# Designing a nanobody against a MaoC-like domain-containing protein

The target, a MaoC-like domain-containing protein from Oceanospirillales: MVPFKWIIILSASEVIALRVIHSLEELDDSLGRPLAVSDWFEVDQQRIDAFAAVTGDRQWIHCDVERAVSESPYGTTIAHGYLVLSMIVTMAESCYRIDGFSSKLNYGLNRARFIQPVPCGSRVRARFVPQAIHYKGEGRYQLVTDVAIELEDRQEPACVAQSITLLMP

The starting nanobody, numbered sequentially along its chain: EVQLVESGGGLVQPGGSLRLSCTASGMISSINAMGWYRQAPGNQRELAATIASDGYTKYADSVKGRFTISRDKNTVYLQMNSLKPEDTAVYYCHLWLWYGSSSVDQYWGQGTQVTVSS

The predicted pose of the binder on its target:
Amino acid sequence: MVPFKWIIILSASEVIALRVIHSLEELDDSLGRPLAVSDWFEVDQQRIDAFAAVTGDRQWIHCDVERAVSESPYGTTIAHGYLVLSMIVTMAESCYRIDGFSSKLNYGLNRARFIQPVPCGSRVRARFVPQAIHYKGEGRYQLVTDVAIELEDRQEPACVAQSITLLMP
Amino acid sequence: EVQLVESGGGLVQPGGSLRLSCTASGMISSINAMGWYRQAPGNQRELAATIASDGYTKYADSVKGRFTISRDKNTVYLQMNSLKPEDTAVYYCHLWLWYGSSSVDQYWGQGTQVTVSS
């Protein structure tokens, strides 16, 4: 069994290897400690516009580039909070995998908080800390994970959430 | 009800200094930005400087190195040094409130005249 403590010592410039958790025992041993940190992902205007189109949220602060230049304190548009939250899935897949189950269901969130705006052109990354595993019967396990979505060059995260994954046999 | 109270404008000679202040009162979100926009006659309103609640600052290129923005909770200060005639404008205090996700409110002060003239 390989402990995931080595993730804690990685510098921001190092390539982070995909962390593979091979068993329930290994997952349980990882609780309460950082499991993985994703690479940086850029949130550009094309991504914001696509999210606006899909959801219908075209508020000026997200989509009106010219107005944002003059009226936003960042000189840019900002991402939808829900866009940043939705990127958890992609960021998780980029940095860790849990084997030993037939499927994994995104079951929901216990909580989410949008801490600060993400200006267009910023980079974000996610830090994952598994917190609890609950047996749900019939070989199913509920994994509770703390997620911090960090904003490059800022001390406060963009978003914090607690995700729930249902691990299916 | 959000209110902005500005002070500190006036007439000054080139090379001089002024300090603007603005206090916001009312229900103010914890994530916000305050700052100063300016408008000279015949021009559009433009950013001079902003400071976010977490300390992030942004300056217009035309004022970098001469203007310094700072804040104490809901009071923002603009120290303007080495003033030039081009800095002559009405300076508007600006408050930008963010309520998470996508909710945003903006408030503007009444404006204070800054005149840099021999």

All structures and binding outcomes here are computer predictions, not measurements.

## 1. W98→M

What happens when methionine replaces W98 in the nanobody's CDR3, where the tryptophan lies against the target's I78, F114, Q116 and P117?

The variant ranks lower, so the starting design remains the parent, the best design so far. Methionine reaches only I78 and P117, suggesting that a thin, flexible chain cannot cover this patch as a broad ring does.

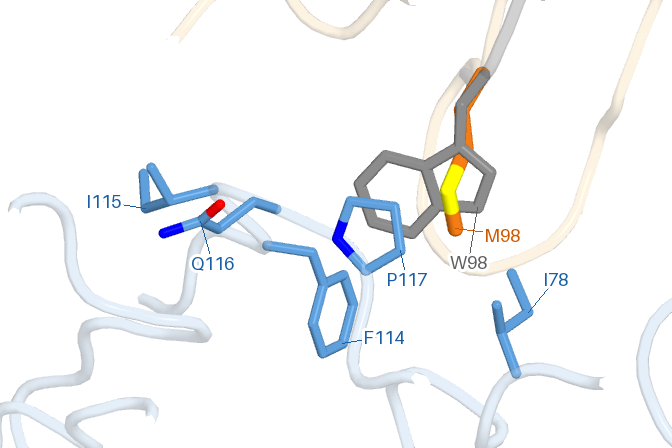
W98→M near the target's I78, F114, Q116 and P117, with the old side chain gray, the new one orange and target residues blue. Throughout, dashed lines are the polar contacts of just the one model drawn; some don't hold up in repeat predictions, and the text doesn't count them.

## 2. T50→Q

T50 in CDR2 rests on the target's P73 and hydrogen-bonds to its backbone. How does glutamine fare here?

It ranks lower, and threonine stays. The variant has no reliable modelled pose, so its contacts are unknown. Glutamine may be too long for a bond made at such close range.

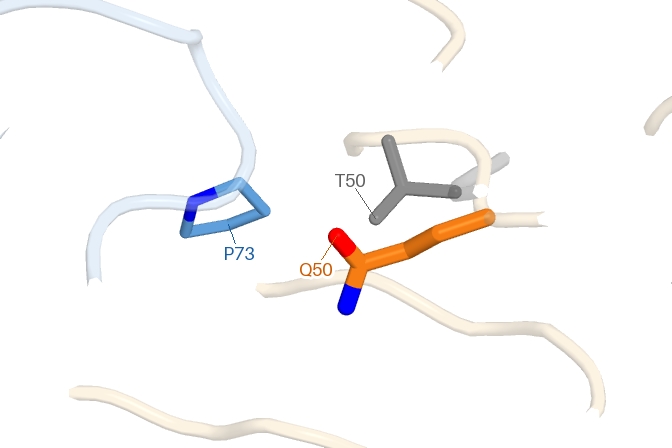
T50→Q beside the target's P73.

## 3. W96→F and S101→A

In CDR3, W96 touches the target's I61, P73, Y74 and P117, while S101 touches F114 and makes a backbone-to-backbone hydrogen bond with G81. What do phenylalanine at 96 and alanine at 101 do together?

The pair ranks higher and becomes the parent. F96 keeps I61, P73 and Y74, and A101 meets Y82 and F114. The binder's I31 loses its contacts, but its framework Y37 gains a hydrogen bond to the backbone of the target's E71. The nanobody may be seating itself differently, though this variant alone cannot say which change matters.

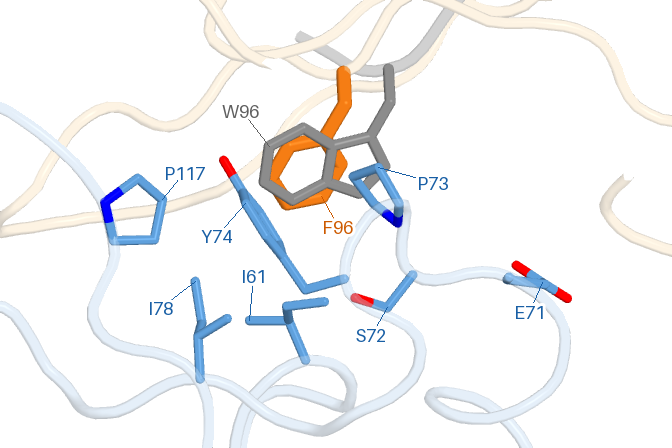
W96→F among the target's I61, P73, Y74 and P117.

## 4. A101→S

A101 now sits against the target's Y82 and F114. What follows from restoring serine while keeping F96?

The ranking is about the same, and the parent keeps alanine. Serine touches the target's G81 and Y82. Since either residue serves, the previous gain probably comes from W96→F, whose smaller ring may fit more easily.

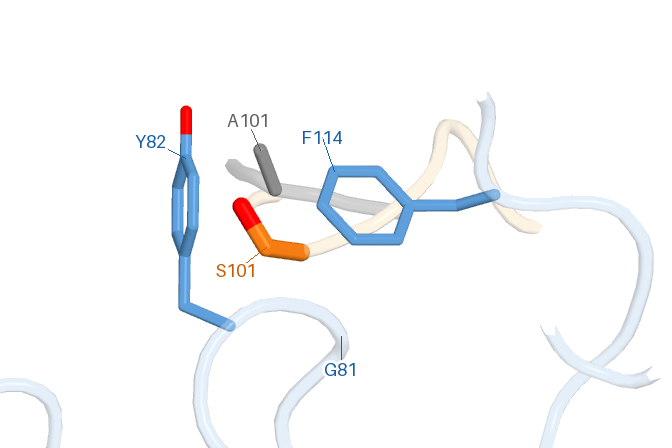
A101→S near the target's G81, Y82 and F114.

## 5. Y56→K

Y56 in CDR2 leans on the target's R154. What is the effect of lysine in its place?

This variant ranks far lower and is dropped. Lysine still touches R154, but it brings two positive charges together. Repulsion is a likely cause, along with the loss of an aromatic face that suits arginine.

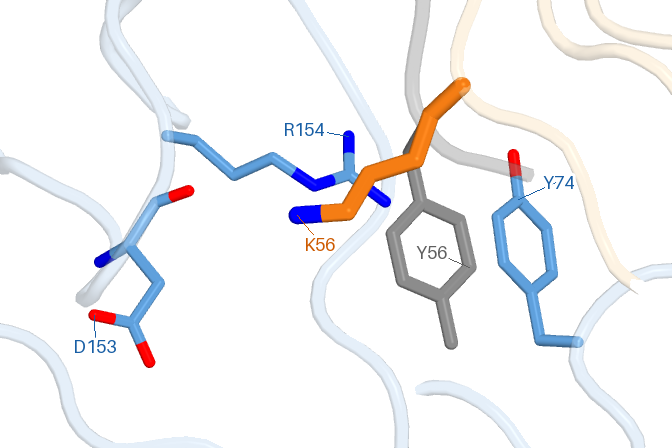
Y56→K near the target's Y74 and R154.

## 6. A33→F

How does phenylalanine compare with A33, the small CDR1 residue that touches the target's P73?

The larger residue ranks lower, so alanine remains. F33 reaches both P73 and Y74, but the binder's T50 loses its hydrogen bond to P73, and F96 loses contact with Y74. The added ring seems to crowd out its neighbours.

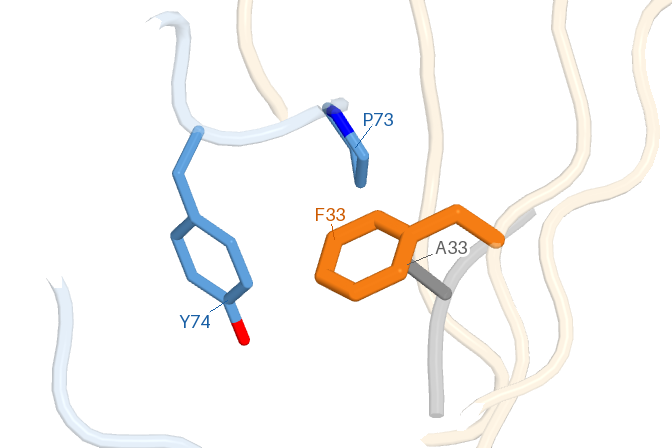
A33→F against the target's P73 and Y74.

## 7. K58→N

K58 in CDR2 lies along the target's Y74 and G75. What does asparagine do at this position?

With asparagine the design ranks higher, and it becomes the new parent. N58 gives up those contacts and hydrogen-bonds to the backbone of P73. A short, neutral amide plausibly suits this edge of the loop better than a long, charged chain.

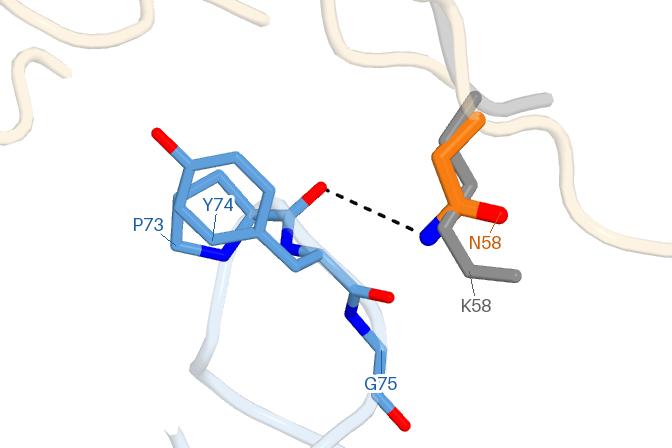
K58→N beside the target's P73, Y74 and G75.

## 8. N58→R

With N58 bonded to the backbone of the target's P73, what comes of substituting arginine?

Arginine ranks lower, and N58 is kept. R58 preserves the bond and also touches Y74, so that bond alone cannot explain asparagine's advantage. Elsewhere, the binder's L47 loses contact with P73, and its S53 and D54 lose hydrogen bonds to the target's E156 and Q116. A long, positive side chain may shift CDR2 unfavorably.

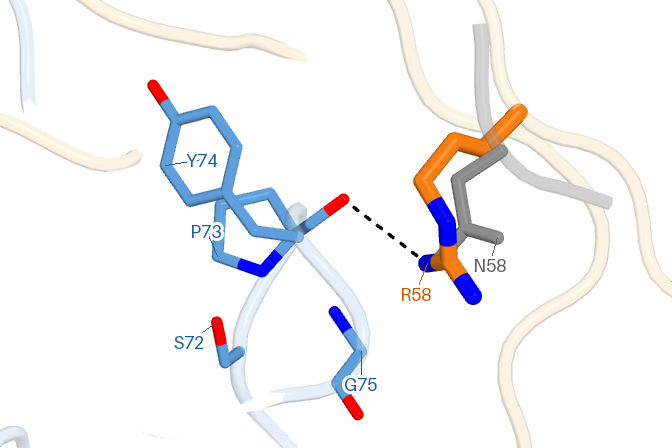
N58→R beside the target's P73, Y74 and G75.

## 9. A101→Y

What happens if A101, touching the target's Y82 and F114 from CDR3, becomes tyrosine?

The variant ranks level with the parent, which stays as it is. Tyrosine contacts only Y82. With serine, alanine and tyrosine all faring alike, this side chain appears to matter little.

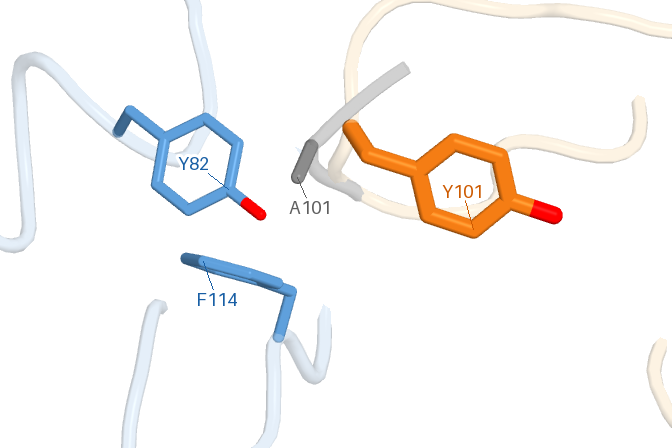
A101→Y near the target's Y82 and F114.

## 10. N32→P and S53→T

N32 in CDR1 touches the target's P117, and S53 in CDR2 hydrogen-bonds to its E156. How do proline at 32 and threonine at 53 perform together?

Together they rank lower, and neither is carried forward. P32 only grazes the target's Y74, while T53 makes no lasting contact. Losing both original interactions probably accounts for the drop, but the two changes cannot be judged separately.

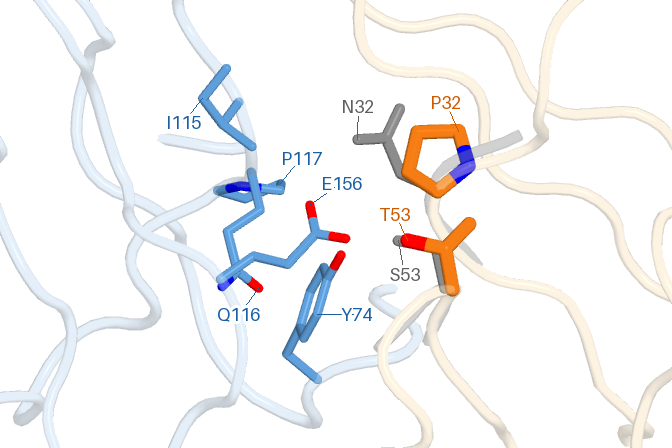
N32→P and S53→T with the target's Y74, P117 and E156.

## 11. Y56→W

Y56 still rests on the target's R154. What is the effect of tryptophan there?

Tryptophan ranks higher and passes into the parent. W56 touches both R154 and Y74, and the binder's nearby D54 gains contact with the target's Q155. The wider ring probably bridges the two target loops while offering arginine an aromatic face, which lysine could not do.

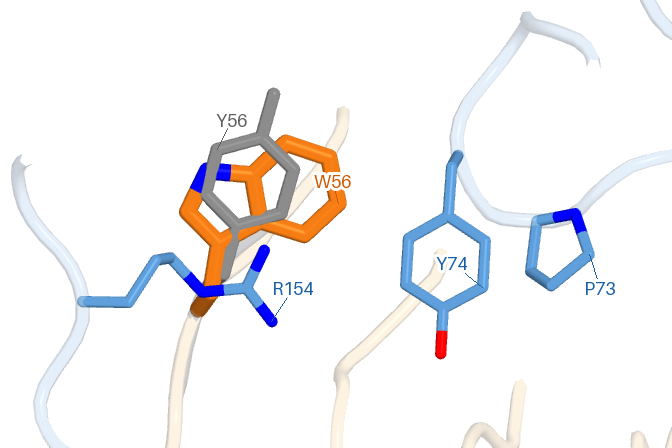
W56 in place of Y56, near the target's P73, Y74 and R154.

## 12. S53→N and D54→A

In CDR2, S53 hydrogen-bonds to the target's E156. D54 forms a salt bridge with the target's R154 and hydrogen bonds with Q116 and the Q155 backbone, although it also sits against the like-charged E156. What do asparagine at 53 and alanine at 54 bring?

The combination ranks lower and is set aside. N53 has no consistent contact, and A54 merely touches E156. Removing the like-charge pairing apparently fails to repay the lost polar network, though neither change is tested alone.

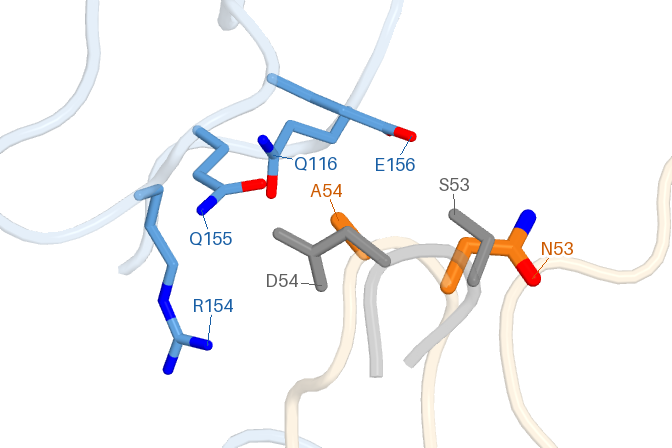
S53→N and D54→A near the target's Q116, R154, Q155 and E156.

## 13. A33→K

How does lysine compare with A33, which sits against the target's P73 in CDR1?

It ranks far lower, leaving alanine in place. No dependable pose emerges, so contacts cannot explain the result. Taken with phenylalanine, it suggests a tight space, where burying a charge would add to the cost of bulk.

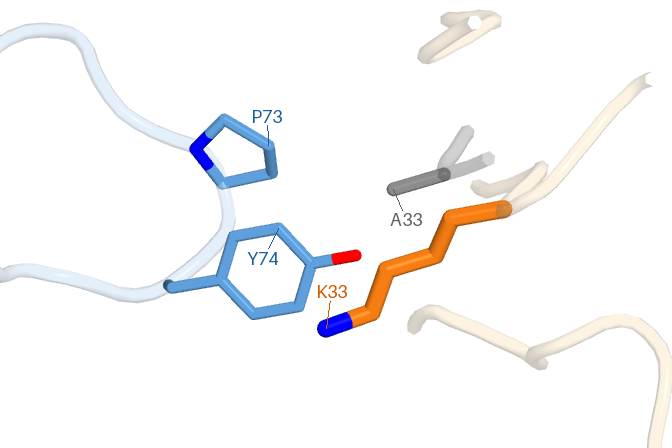
A33→K beside the target's P73 and Y74.

## 14. Q106→P

Q106 in CDR3 lies against the target's W60 and hydrogen-bonds to its E71. What does proline do here?

The variant ranks far lower, and glutamine is retained. Proline touches W60 and E71 but cannot donate a hydrogen bond. The binder's Y37, S53 and D54 each lose a hydrogen bond too, while its N58 and H94 gain one. Proline's rigid backbone may distort CDR3 and shift the wider interface.

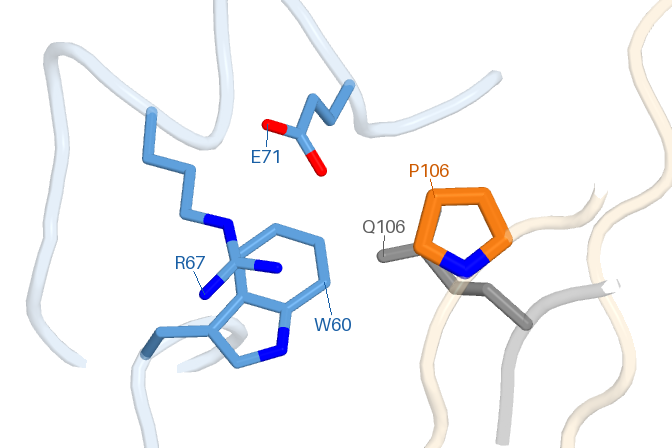
Q106→P near the target's W60, R67 and E71.

## 15. F96→R

F96 in CDR3 nestles against the target's I61, P73 and Y74. What follows when it becomes arginine?

Arginine ranks far lower, so the parent keeps phenylalanine. The modelled pose is too uncertain to give contacts. A charged group is probably ill suited to this largely nonpolar site, which accepts both aromatic residues tried.

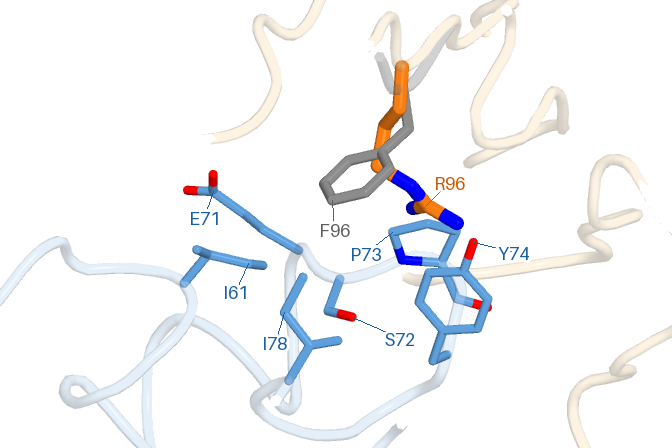
F96→R laid onto the parent's pose, among the target's I61, P73 and Y74.

## The final design

The best design carries Y56→W, K58→N, W96→F and S101→A. It ranks far higher than the start, and its interface is predicted with confidence.

Its sequence: EVQLVESGGGLVQPGGSLRLSCTASGMISSINAMGWYRQAPGNQRELAATIASDGWTNYADSVKGRFTISRDKNTVYLQMNSLKPEDTAVYYCHLFLWYGASSVDQYWGQGTQVTVSS

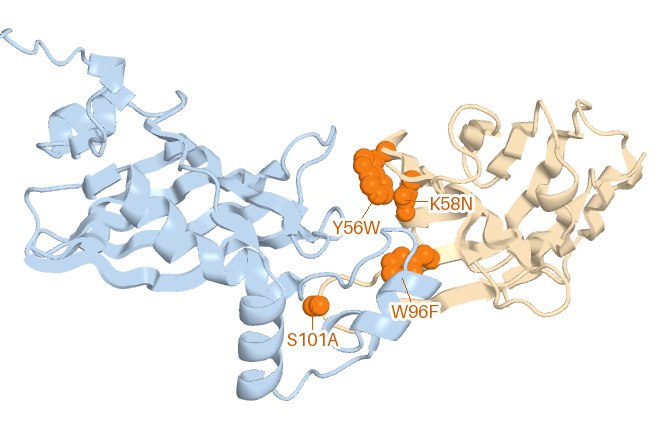
The final complex, with the target pale blue, the nanobody pale orange and the side chains that differ from the start as orange spheres.

## What this target wants from a binder

Around the target's P73 and Y74, the predictions favor a close fit. The binder does best with a small alanine at 33, phenylalanine at 96, and short polar residues, T50 and N58, that hydrogen-bond to the P73 backbone.

Broad aromatic rings are favored on either side: the binder's W98 over the target's I78, F114 and P117, and its W56 between Y74 and R154. Polar contacts complete the modelled interface, with the binder's Y37 and Q106 bonding to the target's E71, and its S53 and D54 engaging R154 to E156. Support for that last pair comes only from combined changes. Position 101 tolerates small and large side chains.

The predictions disfavor positive charge at binder positions 33, 56, 58 and 96, extra bulk at 33 or 50, a thinner side chain at 98, and proline at 106.